# Interface mutants of a nanobody designed against a bacterial response regulatory domain

Target, a bacterial response regulatory domain-containing protein: MSRHVLSIGQCVPDQSSISSMLQRHFEVVVSTADYGKDAFELLKSHEFDLILINRKLDADYSDGMLILEQITSDEELQKIPVMLVSNFADWQEKAVAAGAQYGFGKAALNAPETLSRLSEVLG

Starting nanobody (VHH), numbered sequentially along the chain: EVQLVESGGGVVQPGRSLRLSCAASGFTFSDYTMHWVRQAPGKGLEWIGWIYTPRVIKYNPSLKSLVTISRDDSTNTLYLQMNSLRAEDTAIYYCAREPADSSEYALDYWGKGTLVTVSS

All structures were predicted, and every statement about binding was inferred from them without any measurement.

(1) Mutant p.Tyr52Arg + p.Arg55Phe + p.Ser102Thr was predicted to bind far worse than the starting design and was discarded. In the binder's CDR2 loop, Tyr52 had hydrogen-bonded to target Asp63 and lain against Met65, Trp91 and Lys94, while binder Arg55 had reached target Thr72 and Ser73. Ser102, in CDR3, had only grazed the target. The mutant could not be placed reliably. An arginine beside target Lys94 may have been repelled, but the swaps were not separated.

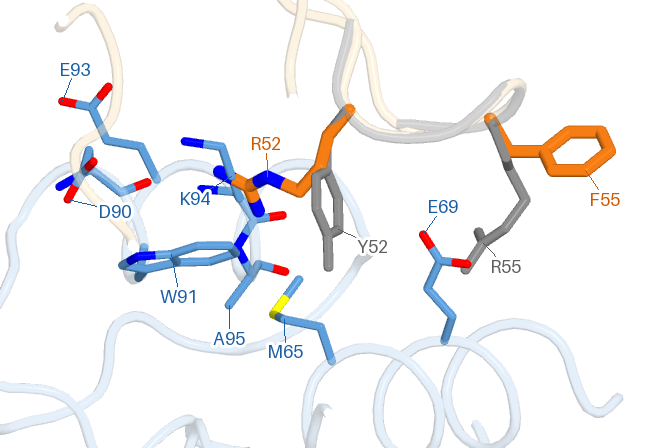
Swaps p.Tyr52Arg + p.Arg55Phe are overlaid on the earlier pose near target Met65, Glu69, Trp91 and Lys94, with old side chains gray, new ones orange and target residues blue. Here and below, any dashes link polar atoms that lie close in one sampled model; only those that persist from model to model count as bonds in the text.

(2) Predicted affinity decreased sharply with p.Thr33Val + p.Asp101Ser + p.Ala106Ile, which was not kept. Binder Thr33, in CDR1, had rested against target Lys94. In CDR3, Asp101 had formed a salt bridge with target Lys56, and Ala106 had made no consistent contact. The swaps removed a hydroxyl near one lysine and a negative charge near the other, but no dependable complex emerged to show which mattered.

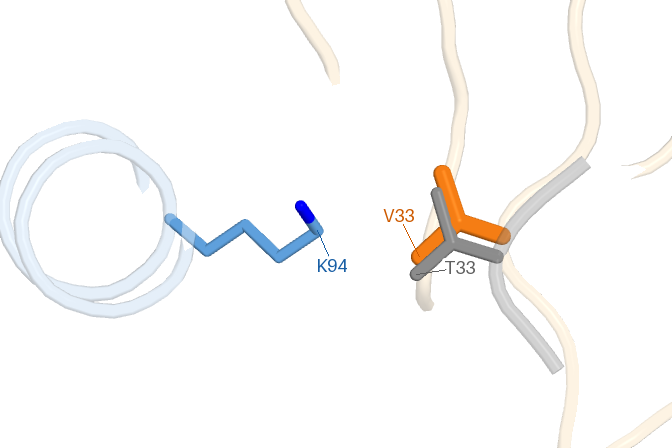
Swap p.Thr33Val is shown beside target Lys94.

(3) The combination p.Thr33Lys + p.Arg55Leu + p.Ser103Thr was computed to be strongly unfavorable and was dropped. Its binding mode was uncertain. Judging from the starting complex, binder Lys33 would have brought a positive charge next to target Lys94, and Leu55 could not have supplied the arginine's side-chain hydrogen bonding near target Thr72. Binder Thr103 added a methyl group where serine had met target Phe88.

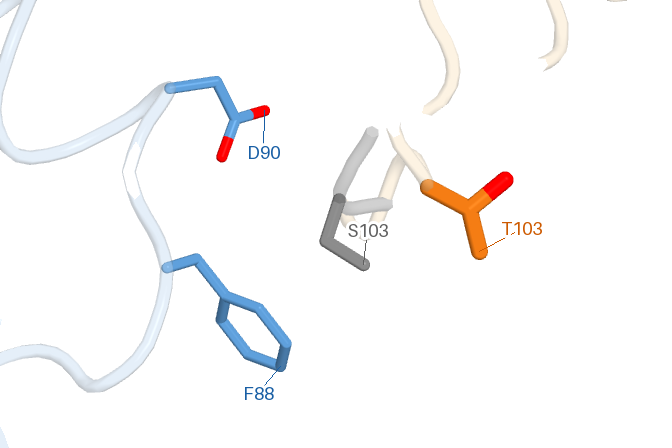
Swap p.Ser103Thr is overlaid on the earlier pose near target Phe88 and Asp90.

(4) Mutant p.Tyr52Asn + p.Thr53Asn + p.Arg55Glu was far inferior by the score, so the starting design remained in place. Binder Thr53 had touched and hydrogen-bonded to target Glu69. The new CDR2 lacked the aromatic ring that had covered target Met65 and Trp91, and it carried an acid near Glu69. Lost packing and charge repulsion were both plausible, although the mutant's contacts could not be established.

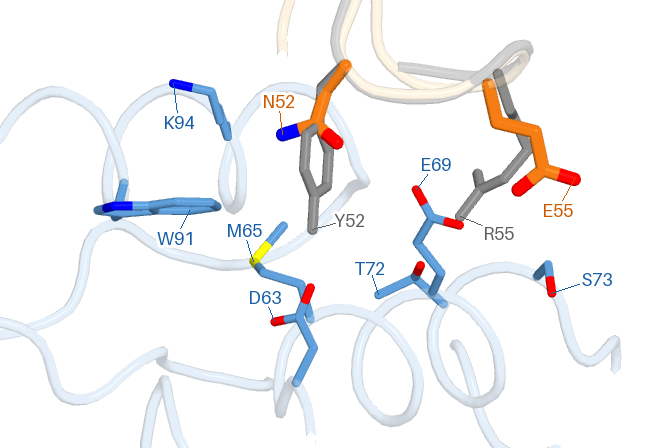
Swaps p.Tyr52Asn + p.Arg55Glu are overlaid on the earlier pose near target Asp63, Met65, Glu69, Thr72 and Trp91.

(5) The single swap p.Thr53Ser was predicted to be helpful and gave the best design so far. Binder Ser53 retained the hydrogen bond to target Glu69 but no longer packed against it, and binder Tyr105 lost its packing against target Glu93. The hydroxyl thus appeared sufficient beside this helical glutamate, with threonine's methyl group dispensable. The contacts did not explain the gain itself.

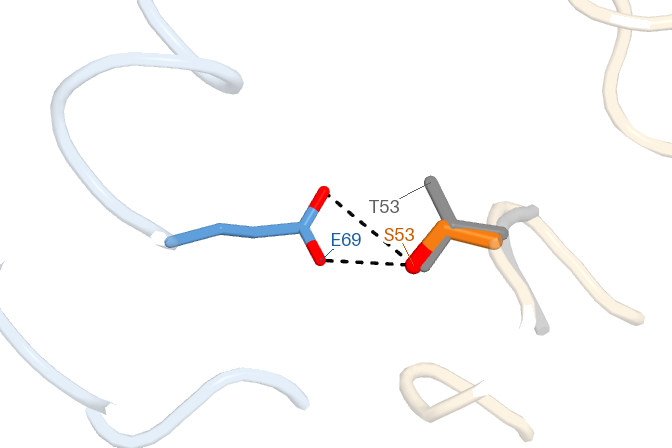
Swap p.Thr53Ser is shown beside target Glu69.

(6) Mutant p.Thr33Ala + p.Arg55Met + p.Glu98Asp was predicted to bind much worse than the Ser53 design and was set aside. Binder Thr33 and Glu98 had both engaged target Lys94, by packing and a salt bridge respectively, and binder Arg55 had leaned on target Ser73. Shortening both partners of the lysine may have left it poorly held, but the predicted complex was too uncertain to confirm this.

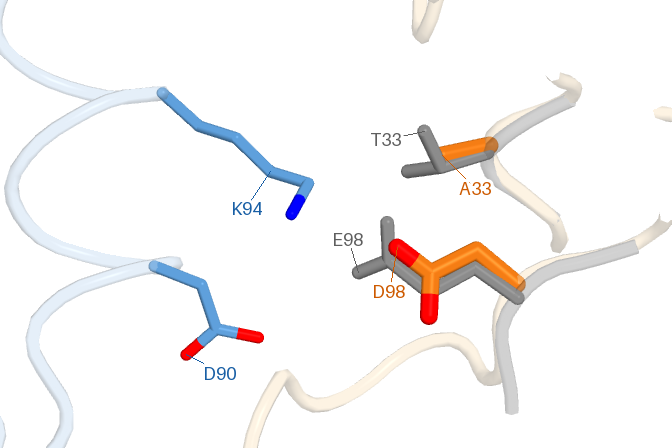
Swaps p.Thr33Ala + p.Glu98Asp are overlaid on the earlier pose near target Asp90 and Lys94.

(7) The CDR3 swaps p.Ala100Glu + p.Glu104Thr + p.Tyr105His were together predicted to be harmless but of no benefit, and were not adopted. Binder Glu100 formed a salt bridge with target Arg55, which alanine had only brushed. Binder His105 reproduced the tyrosine's packing against target Asp90 and its hydrogen bond to Glu93, while binder Thr104 made no lasting contact. Binder Thr33 also gained a hydrogen bond to target Lys94. These added polar contacts did not translate into higher predicted affinity.

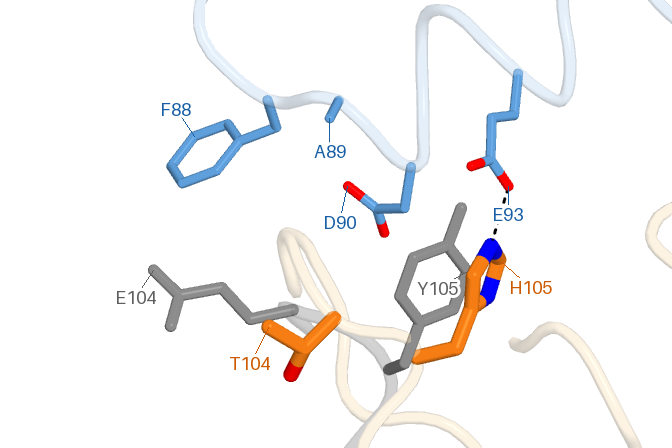
Swaps p.Glu104Thr + p.Tyr105His are shown with target Phe88, Ala89, Asp90 and Glu93.

(8) A large decrease in predicted affinity followed p.Tyr52Phe + p.Ser53Asp + p.Tyr105Phe, which was rejected. No reliable orientation was found. The phenylalanines preserved the rings but lacked the hydroxyls that had presumably bonded to target Asp63 and Glu93, and binder Asp53 would have faced target Glu69 with a like charge. Each swap therefore removed a hydrogen-bond donor opposite a target acid, a possible shared cause.

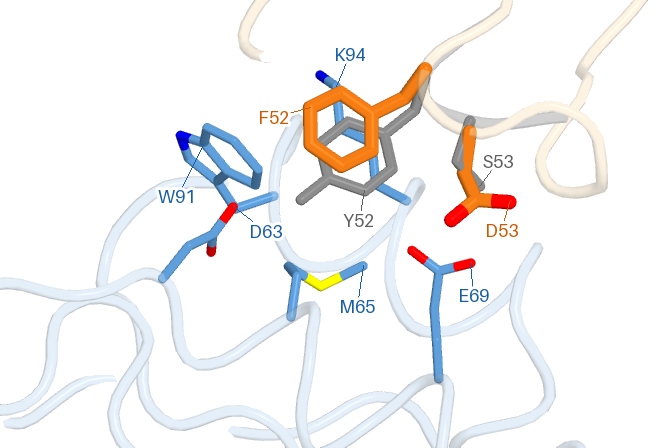
Swaps p.Tyr52Phe + p.Ser53Asp are overlaid on the earlier pose near target Asp63, Met65, Glu69 and Trp91.

(9) Mutant p.Val56Thr + p.Ala100Leu + p.Asp101Ser was inferior by the score and was not retained. Like valine, binder Thr56 in CDR2 sat against target Ala97 and Ala98, but it hydrogen-bonded to Glu69 instead of packing there. Binder Leu100 found no steady partner, and Ser101 lost the aspartate's salt bridges to target Arg55 and Lys56. Leaving this basic loop without an acidic partner may have outweighed the new hydrogen bond.

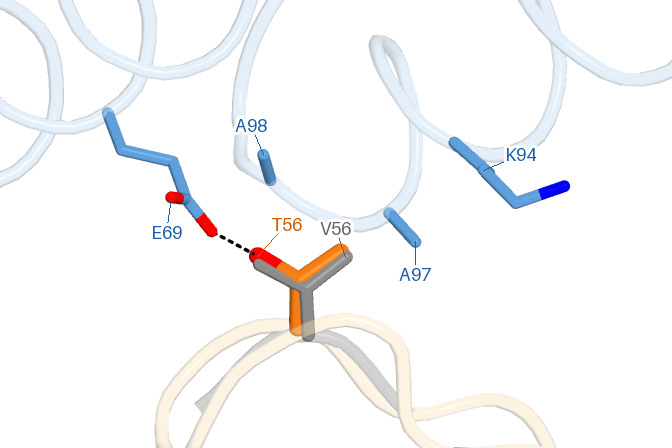
Swap p.Val56Thr is shown with target Glu69, Lys94, Ala97 and Ala98.

(10) Predicted affinity increased with p.Ala100Glu + p.Ser103Asp + p.Tyr105His, and these swaps joined Ser53 in the best design so far. Binder Glu100 bridged to target Arg55 and Lys56 and made a backbone hydrogen bond to Trp91. Where binder Ser103 had scarcely reached the target, Asp103 packed against target Phe88 and bonded to the Ala89 backbone, despite lying near the like-charged Asp90. Binder His105 kept the tyrosine's contacts and added a backbone hydrogen bond to target Asp90. Elsewhere, binder Asp101 gave up target Lys56 and gained Phe88 and Trp91, and binder Trp50 reached target Glu93. Comparison with mutant 7 suggested a role for Asp103, although those mutants also differed at position 104.

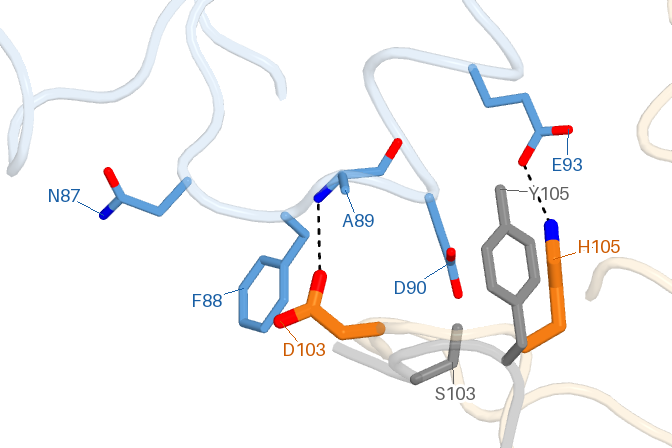
Swaps p.Ser103Asp + p.Tyr105His are shown near target Phe88, Ala89, Asp90 and Glu93, with the old binder overlaid on the new pose.

(11) On its own, p.Ser102Asp was predicted to be very harmful, so serine was kept. Binder Ser102 had hydrogen-bonded to target Asp90, whereas the aspartate engaged target Arg55, Phe88 and Trp91. Salt bridges from binder Glu100 to target Arg55 and from binder Arg55 to target Glu69 disappeared, as did the packing of binder Trp50 against target Glu93. Repulsion from Asp90 may have redirected the loop, creating local contacts at the expense of the wider interface.

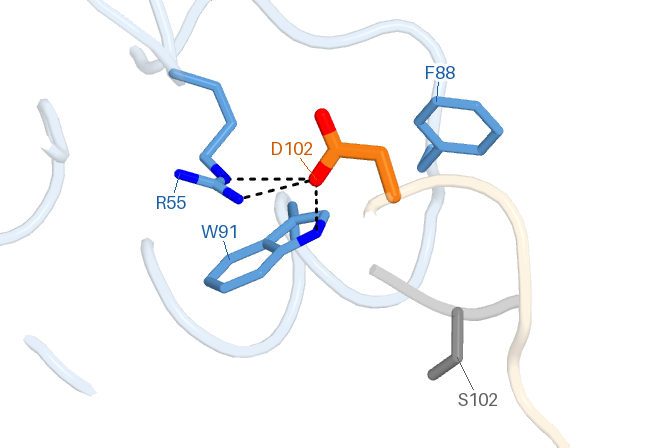
Swap p.Ser102Asp is shown near target Arg55, Phe88 and Trp91, with the old binder overlaid on the new pose.

(12) Mutant p.Thr33Asp + p.Ser53Thr + p.Ser102Arg was computed to be highly unfavorable and was discarded. It yielded no trustworthy complex, even though binder Asp33 and Arg102 were opposite in charge to target Lys94 and Asp90, their predecessors' partners. Size and hydrogen-bond geometry may have mattered more than charge at these sites. The mutant also reversed the earlier swap at position 53, further obscuring the cause.

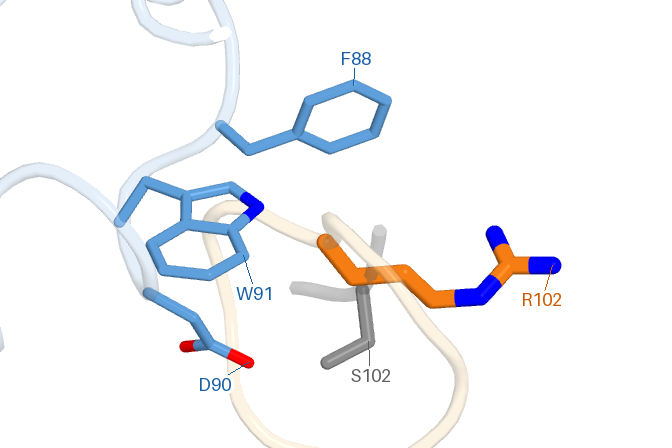
Swap p.Ser102Arg is overlaid on the earlier pose near target Phe88, Asp90 and Trp91.

(13) With p.Tyr52Glu alone, the nanobody was predicted to bind far worse, and tyrosine was retained. The mutant had no well-defined placement. Glutamate offered no ring to lay against target Met65, Trp91 and Lys94, and it would have replaced the hydrogen bond to Asp63 with a like-charge encounter. This result isolated the importance of binder Tyr52, consistent with the earlier combinations that had replaced it.

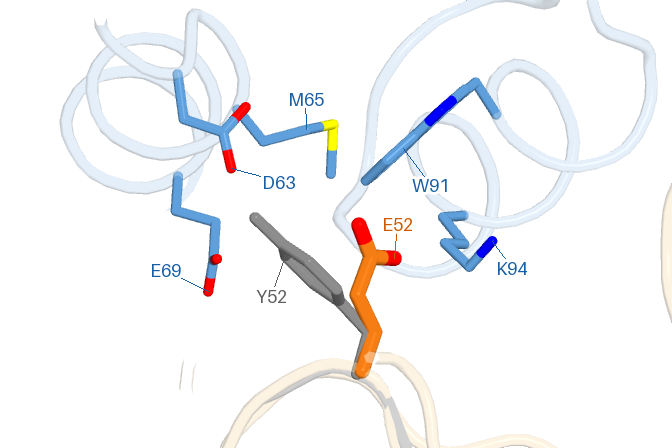
Swap p.Tyr52Glu is overlaid on the earlier pose near target Asp63, Met65, Trp91 and Lys94.

(14) The combination p.Trp50Tyr + p.Val56Asp + p.Asp101Ile was greatly inferior by the score and was dropped. Binder Trp50, in CDR2, had covered target Glu93 and Lys94, and binder Val56 had nestled among target Glu69, Lys94, Ala97 and Ala98. A smaller ring, a charge in that snug site, or the loss of binder Asp101's polar bonds to target Arg55 and Trp91 could each have contributed. The new interface could not be modelled with confidence.

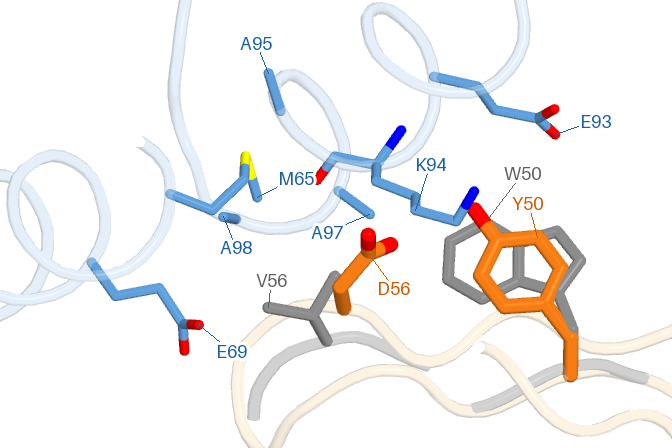
Swaps p.Trp50Tyr + p.Val56Asp are overlaid on the earlier pose near target Glu69, Glu93, Lys94, Ala97 and Ala98.

(15) Predicted affinity was essentially unchanged by p.Asp101Asn, and the best design so far kept its aspartate. Binder Asn101 lost the salt bridge to target Arg55 but still packed against Phe88 and hydrogen-bonded to Trp91. The charge thus seemed dispensable in this background, perhaps because binder Glu100 already paired with the target's basic loop.

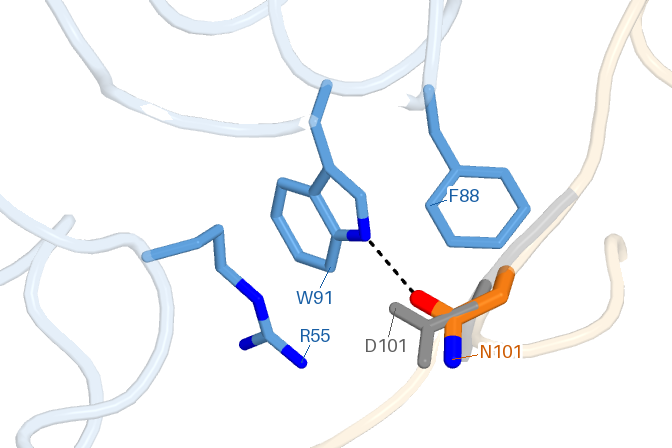
Swap p.Asp101Asn is shown with target Arg55, Phe88 and Trp91.

(16) Mutant p.Asp31Ser + p.Pro99Leu + p.Glu104Thr was computed to be favorable and became the best design so far. Binder positions 31 (CDR1) and 99 (CDR3) made no persistent contact before or after, and position 104 kept its backbone hydrogen bond to target Asp90. The contact changes arose elsewhere. Binder Arg55 bonded to the backbone of target Glu69, and the backbones of binder Ser102 and target Asp90 paired. Binder Asp103 settled against target Ala89, clear of Asp90's charge. Removing a proline and some negative charge may have let CDR3 seat better, but no individual swap could be credited.

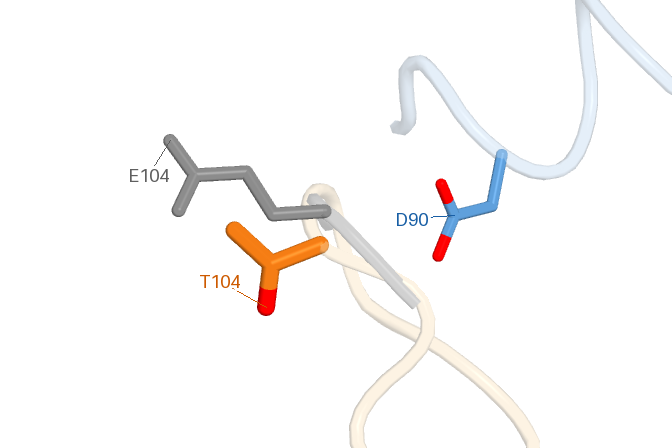
Swap p.Glu104Thr is shown beside target Asp90.

(17) The swap p.Thr33Trp was predicted to be severely harmful and was not kept. Binder Thr33 had both packed against and hydrogen-bonded to target Lys94. No credible binding mode remained, probably because the bulky indole could not reproduce threonine's close fit beside a lysine already surrounded by binder side chains.

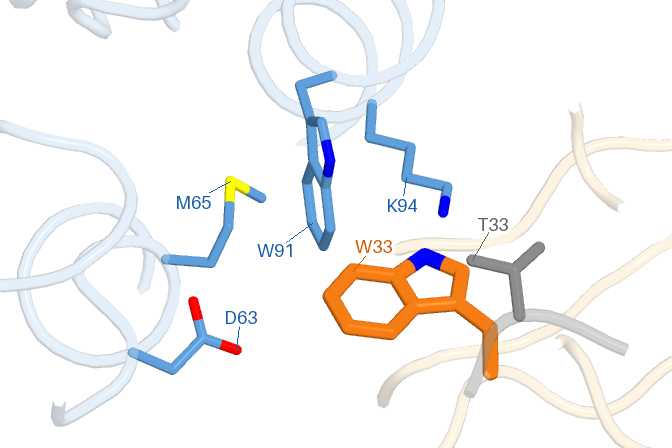
Swap p.Thr33Trp is shown with target Asp63, Met65, Trp91 and Lys94.

The best design overall was mutant 16, which carried p.Asp31Ser + p.Thr53Ser + p.Pro99Leu + p.Ala100Glu + p.Ser103Asp + p.Glu104Thr + p.Tyr105His. It was predicted to bind far better than the starting design, and its interface was modelled with confidence.

Final sequence: EVQLVESGGGVVQPGRSLRLSCAASGFTFSSYTMHWVRQAPGKGLEWIGWIYSPRVIKYNPSLKSLVTISRDDSTNTLYLQMNSLRAEDTAIYYCARELEDSDTHALDYWGKGTLVTVSS

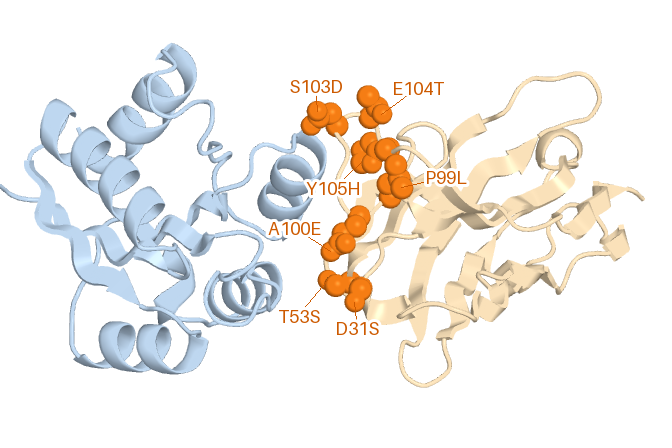
The whole final complex is shown with the target pale blue, the binder pale orange and side chains that differ from the start as orange spheres.

The predictions favored a binder that enclosed target Lys94 with a small hydroxyl-bearing Thr33, aromatic Trp50 and Tyr52, a compact nonpolar Val56 and an acidic Glu98. Single swaps supported Thr33 and Tyr52 most directly. The target's acids were best met by hydrogen-bond donors or positive charges: binder Tyr52 at Asp63, binder Ser53 and Arg55 at Glu69, binder Ser102 at Asp90, and binder Lys58 and His105 at Glu93.

In CDR3, the favored arrangement placed an acid at position 100 facing target Arg55 and Lys56, aspartate or asparagine at 101 against target Phe88 and Trp91, and aspartate at 103 beside target Ala89, with the loop's backbone bonding to target Asp90. The predictions argued against tryptophan at binder position 33, glutamate at 52 and aspartate at 102. On the weaker evidence of combined swaps, they also disfavored acids at 53 and 56 and replacement of binder Arg55.